# Mutating a nanobody against a GNAT family N-acetyltransferase

Target, a GNAT family N-acetyltransferase (possibly one domain of it): MDPRIVIHPPSPDDPHGGRRVHYDSAILGLARGESDLREFLRRAGFPGWEDADLEDPGLFRWEGGGPETWSE

Starting nanobody, numbered sequentially along the chain: QVQLQQSGGGLVQAGGSLRLSCAASGRTSSIIYTGWFRQAPGKEREFVGGITSLFGTTTYADSVRGRFTISRDDAKATVYLQMNSLKPEDTAVYYCATTSTLGEYDRPSEYDIWGQGTQVTVSS

The structures are computed models, so every effect on binding is a prediction, not a measurement.

## Mutant 1

Q: In the nanobody's CDR2, Thr52 hydrogen-bonds to the backbone of target Ala44, while Phe55 lies against target Tyr23 and Ala44 through Pro47. Gly103, in CDR3, grazes target Arg43. What do T52M, F55Y and G103E do?

A: Predicted affinity falls sharply, and no reliable pose emerges. Methionine lacks threonine's hydrogen-bonding hydroxyl, and tyrosine brings a polar group to a largely nonpolar patch. Either could contribute.

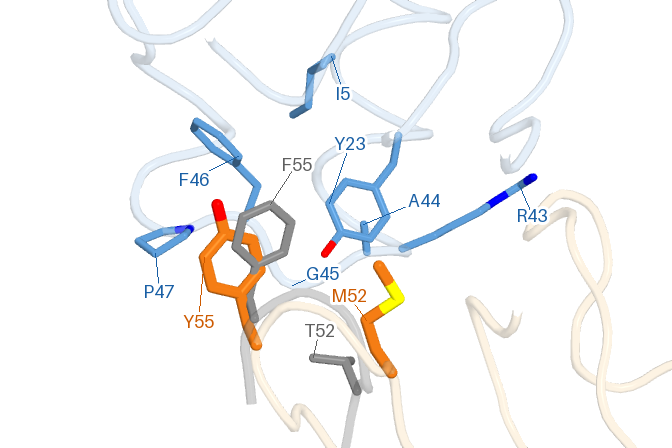
F55Y and T52M near target Tyr23 and Arg43 through Pro47, with old side chains gray, new ones orange and target residues blue. Here and below, any dashes link polar atoms that lie close in one sampled model; the text counts only contacts that most of the models share.

## Mutant 2

Q: In CDR3, Leu102 rests on target Leu28, Phe40, Arg43 and Ala44, and Tyr105 contacts Arg43 and hydrogen-bonds to its backbone. How does the starting design take L102V and Y105E, plus F55S at the ring beside target Tyr23?

A: The mutant is predicted to bind far worse, and its placement is uncertain. Shortening Phe55 and Leu102 together probably removes much of the hydrophobic contact.

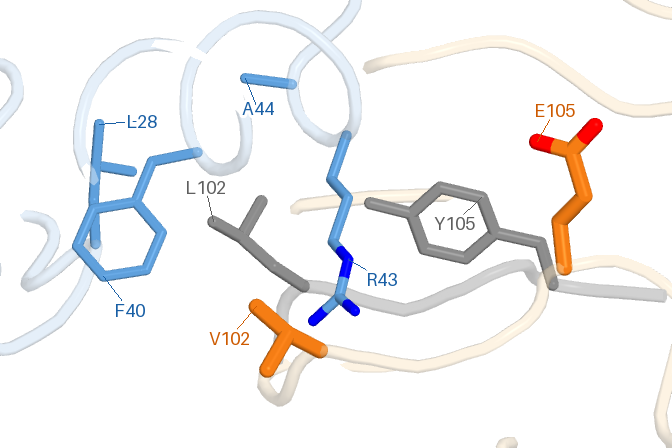
L102V and Y105E, overlaid on the earlier pose, with target Leu28, Phe40, Arg43 and Ala44.

## Mutant 3

Q: Ile32, in CDR1, brushes target Ala26; Leu54, in CDR2, leans on target Tyr23; Leu102 sits between the target's strand and helix. What follows from I32F, L54I and L102G?

A: The result is far inferior by the score, with no dependable model of the complex. Glycine leaves nothing to fill Leu102's hydrophobic site, a plausible cause, though the other mutations may share the blame.

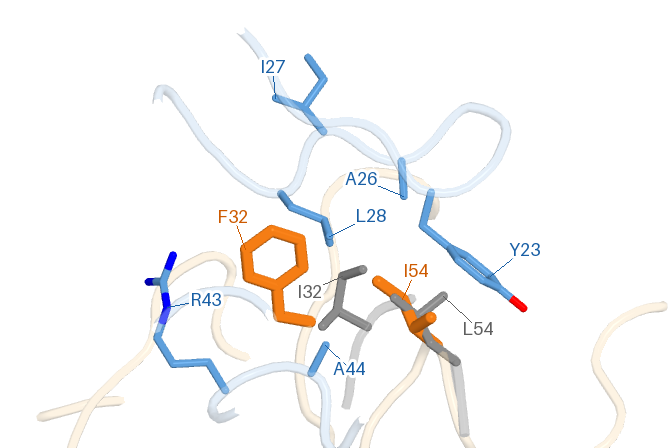
L54I and I32F with target Tyr23, Ala26, Leu28 and Ala44.

## Mutant 4

Q: Ile32 has only that light touch on target Ala26, Tyr105 hydrogen-bonds to the backbone of target Arg43, and Asp112, in CDR3, has no lasting contact. What about I32F, Y105L and D112S?

A: Predicted affinity increases, and this becomes the running best. Phe32 settles against Ala26, while Leu105 and Ser112 make no persistent contact.

The partners of target Arg43 also change. The nanobody's Tyr33 now lies against it and hydrogen-bonds to its backbone, and Leu102's backbone gains a hydrogen bond to it, while Glu104 loses its salt bridge there. The larger ring at 32 or this rearrangement may explain the gain, but no mutation is tested alone.

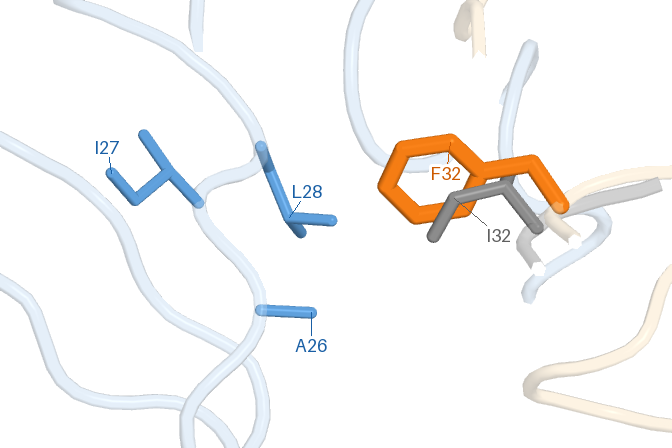
I32F beside target Ala26, Ile27 and Leu28.

## Mutant 5

Q: In the running best, Tyr33 holds target Arg43, and Phe55 covers the target's Gly45 to Pro47 loop. Glu104 forms a salt bridge with target Arg42 but sits near the like-charged Glu39. How do Y33L, F55L and E104H fare?

A: Predicted affinity decreases steeply, and the model cannot place the nanobody with confidence. The leucines keep hydrophobic character but give up flat rings and Tyr33's hydroxyl. Easing repulsion from Glu39, if it helps, does not appear to compensate.

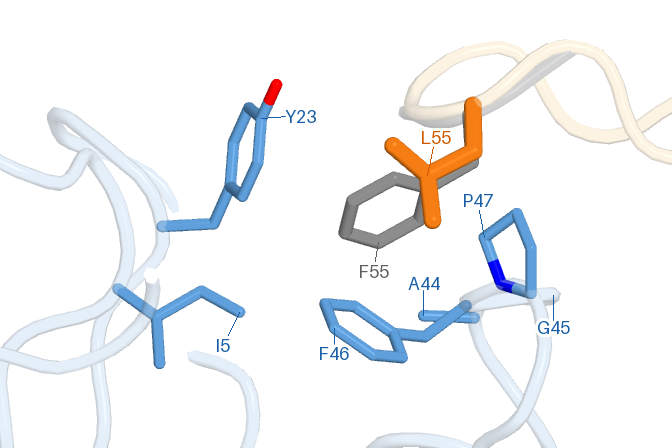
F55L, overlaid on the earlier pose, with target Tyr23 and Ala44 through Pro47.

## Mutant 6

Q: Thr52 bonds to the backbone of target Ala44, Leu102 reaches target Leu28 and Phe40, and Gly103 skims target Arg43. What happens with T52G, L102G and G103Y?

A: This mutant is predicted to bind much worse and has no trustworthy pose. The new glycines remove side chains that contact the target, and a tyrosine at 103 may not fit where glycine does.

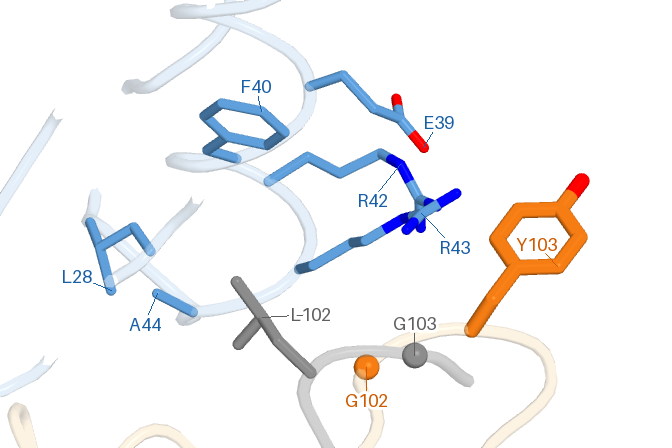
L102G and G103Y, overlaid on the earlier pose, with target Leu28, Phe40, Arg42 and Arg43.

## Mutant 7

Q: Phe32 rests on target Ala26, Leu102 contacts target Leu28, Phe40, Arg43 and Ala44, and Asp106, in CDR3, has no stable partner. What is the effect of F32P, L102F and D106E?

A: Predicted affinity falls a long way. Pro32 loses Ala26, and Glu106 gains nothing. Phe102 still meets Leu28, Arg43 and Ala44, but loses Phe40 and the backbone hydrogen bond to Arg43. This suggests that the site selects for shape as well as hydrophobicity, although losing the ring at 32 may also matter.

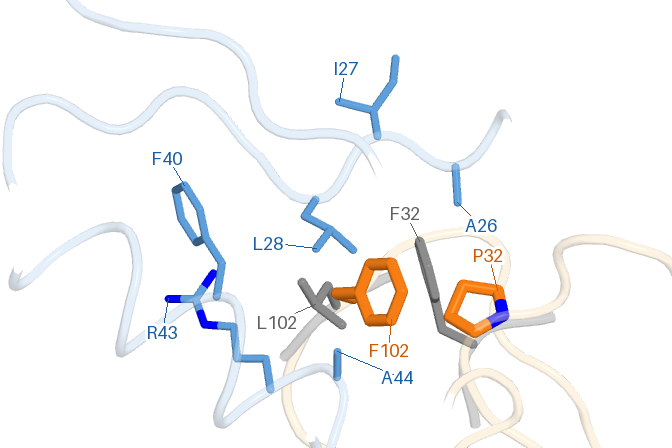
L102F and F32P with target Ala26, Leu28, Phe40, Arg43 and Ala44.

## Mutant 8

Q: Tyr33 and Thr52 hydrogen-bond to the target backbone at Arg43 and Ala44, respectively, and Leu102 touches both. Where do Y33L, T52N and L102F lead?

A: By the score, the mutant is greatly inferior, and its docking is unresolved. Leucine cannot replace tyrosine's hydroxyl, and asparagine, though polar, has a different reach from threonine. The close fit around the end of the target helix is probably disturbed.

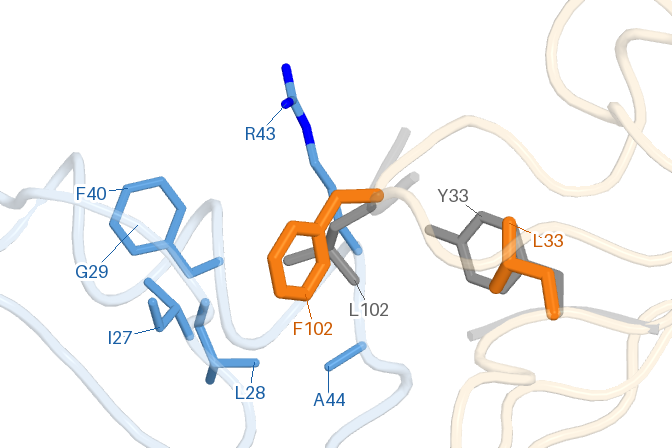
L102F and Y33L, overlaid on the earlier pose, with target Leu28, Phe40, Arg43 and Ala44.

## Mutant 9

Q: Phe32 meets target Ala26, Tyr33 meets target Arg43, and Phe55 spans target Tyr23 and the loop after the helix. How does the design respond to F32L, Y33L and F55A?

A: Predicted affinity decreases greatly, with no convincing pose. All three aromatic rings give way to smaller groups, which likely cover the target less fully.

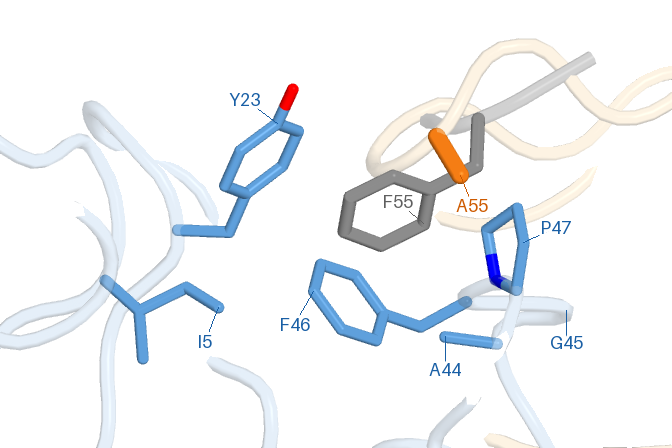
F55A with target Tyr23 and Ala44 through Pro47.

## Mutant 10

Q: Leu54 and Phe55 share target Tyr23, while Leu102 lies against target Leu28 and Phe40. What comes of L54Y, F55I and L102A?

A: The mutant is predicted to bind far worse, and no binding mode stands out. A ring at 54 seems unable to make up for losing one at 55 and trimming 102, and may itself crowd Tyr23.

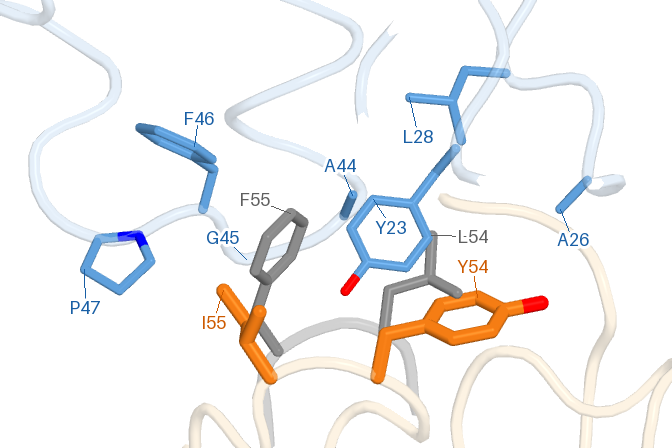
F55I and L54Y, overlaid on the earlier pose, with target Tyr23 and Ala44 through Pro47.

## Mutant 11

Q: Tyr33 bonds to the backbone of target Arg43, Gly103 just reaches that arginine, and Glu104 pairs with target Arg42. What do Y33F, G103R and E104R change?

A: Predicted affinity falls heavily, and the pose becomes unreliable. The new arginines could attract target Glu39, but they also put positive charge near Arg42 and Arg43. Repulsion is a likely factor, as is the missing hydroxyl at 33.

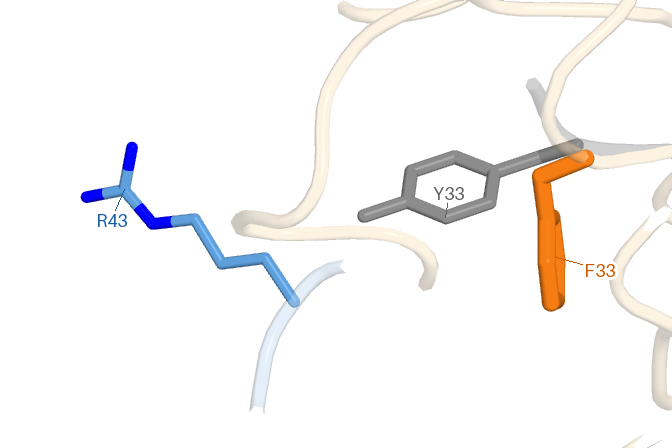
Y33F, overlaid on the earlier pose, beside target Arg43.

## Mutant 12

Q: Phe32 contacts target Ala26, Thr52 hydrogen-bonds to target Ala44, and Glu104 makes its salt bridge with target Arg42. How do F32S, T52I and E104L compare with the running best?

A: They give a design far inferior by the score. Ser32 loses contact, Ile52 lies against Ala44 and Gly45 without a hydrogen bond, and Leu104 only grazes Arg42. Tyr33 also stops packing against target Arg43, and Leu102 loses its backbone bond there. Nonpolar contact appears to be a poor substitute for these polar links.

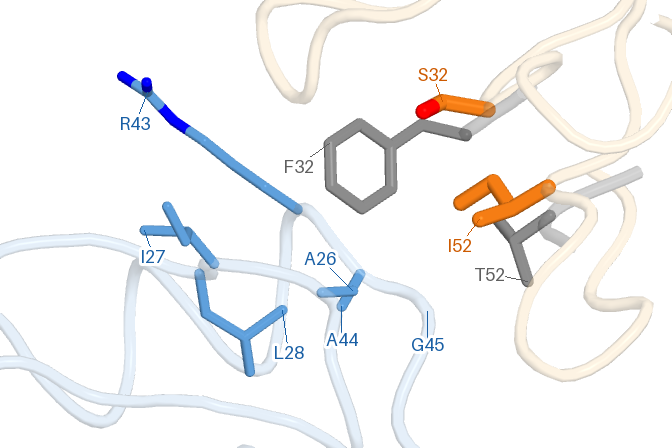
T52I and F32S with target Ala26, Arg43, Ala44 and Gly45.

## Mutant 13

Q: Tyr33 sits on target Arg43, Phe55 on the target loop, and Leu102 against target Leu28 and Phe40. What should we expect of Y33D, F55I and L102W?

A: Predicted affinity decreases sharply, leaving no credible pose. Aspartate could attract arginine, but lacks tyrosine's reach and ring. Isoleucine offers a smaller face than phenylalanine, and tryptophan may overfill leucine's site.

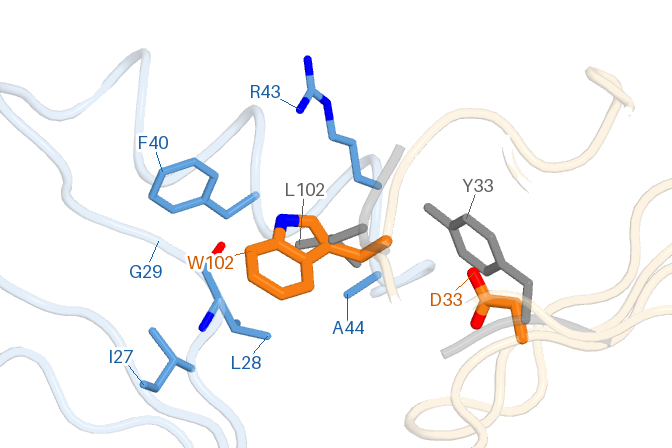
L102W and Y33D, overlaid on the earlier pose, with target Leu28, Phe40, Arg43 and Ala44.

## Mutant 14

Q: Ile31, in CDR1, and Ser100 and Thr101, in CDR3, make no lasting contact with the target. What do I31N, S100D and T101V do?

A: Predicted affinity rises, and these mutations join those of mutant 4 in a new running best. None of the new residues consistently touches the target, so contacts do not explain the gain. They might influence the shape of the loops carrying Phe32, Tyr33 and Leu102.

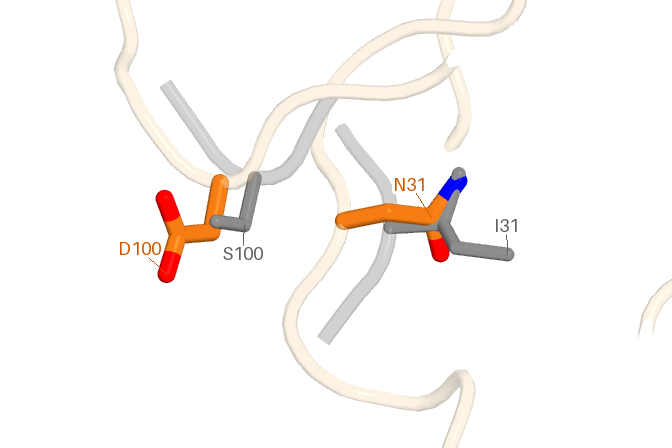
I31N and S100D, with no target residue near enough to be drawn.

## Mutant 15

Q: Thr57, in CDR2, rests on target Gly45 and hydrogen-bonds to its backbone. Tyr33 holds target Arg43, which Gly103 brushes. How does the running best handle Y33E, T57Q and G103Q?

A: It is predicted to bind much worse, with no well-supported pose. Glycine's backbone is exposed, and a short threonine can bond to it at close range where glutamine may overshoot. The loss of Tyr33 and added bulk at 103 are also possible causes.

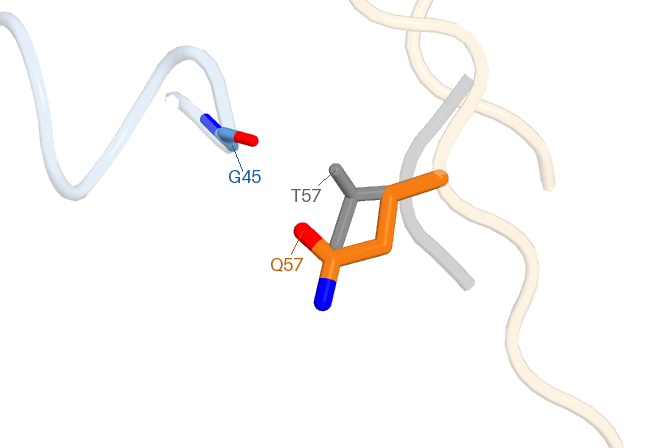
T57Q beside target Gly45.

## Mutant 16

Q: Thr52 contacts target Ala44 and Gly45, Thr57 contacts Gly45, and each bonds to the target backbone. Phe55 covers the same stretch. What results from T52H, F55Y and T57V?

A: Predicted affinity falls steeply, and the complex cannot be modelled with confidence. Valine keeps threonine's shape without its hydroxyl, and histidine is bulkier, so both backbone bonds are probably compromised. Tyrosine's share of the effect cannot be separated.

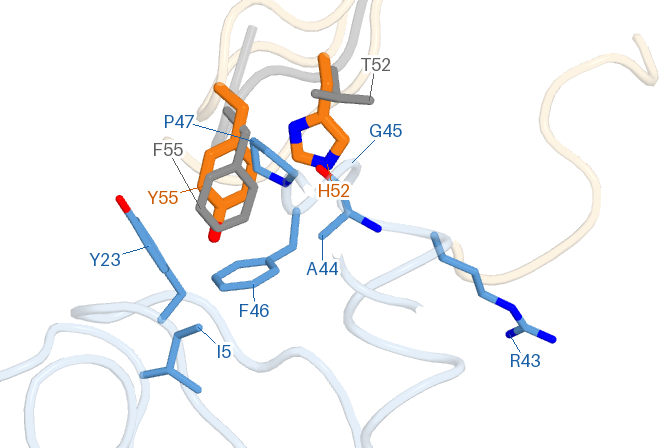
F55Y and T52H, overlaid on the earlier pose, with target Tyr23 and Arg43 through Pro47.

## What this target wants

The best design overall is mutant 14, carrying I31N, I32F, S100D, T101V, Y105L and D112S. It is predicted to bind far better than the start, and its modelled interface is moderately confident.

Final sequence: QVQLQQSGGGLVQAGGSLRLSCAASGRTSSNFYTGWFRQAPGKEREFVGGITSLFGTTTYADSVRGRFTISRDDAKATVYLQMNSLKPEDTAVYYCATTDVLGELDRPSEYSIWGQGTQVTVSS

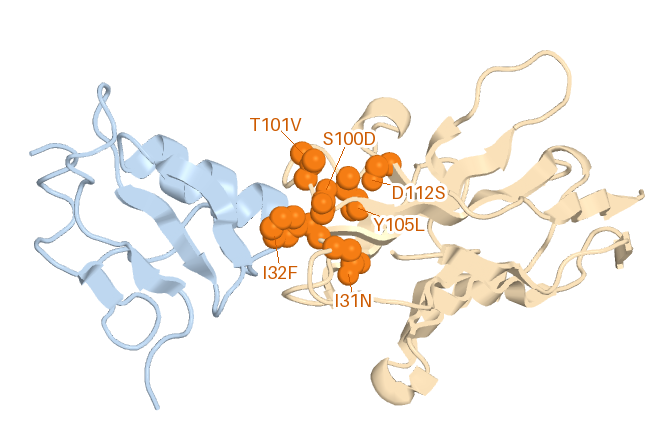
The whole final complex, with the target pale blue, the nanobody pale orange and side chains that differ from the start as orange spheres.

The predictions favor a nanobody that grips the end of the target helix and the following loop through exposed backbone groups. Tyr33 hydrogen-bonds to target Arg43, Thr52 to Ala44 and Thr57 to Gly45. That calls for a hydroxyl-bearing ring at 33 and short hydroxyl side chains at 52 and 57.

Around these bonds, they favor well-fitted hydrophobic groups: Phe55 across target Tyr23 and the loop, Leu54 beside Tyr23, and Leu102 among target Leu28, Phe40, Arg43 and Ala44. Phe32 adds contact with the target strand, at Leu28 in the final model. At the edge, they favor a small Gly103 and an acidic Glu104 paired with target Arg42, despite nearby Glu39.

They disfavor replacing Phe55, shrinking or enlarging Leu102, removing the bonding hydroxyls, and placing positive charge near the target's arginines. Every mutant combines several mutations, so these preferences are inferences. Both predicted gains leave the CDR2 contact residues and Leu102 in place and come from changes around them.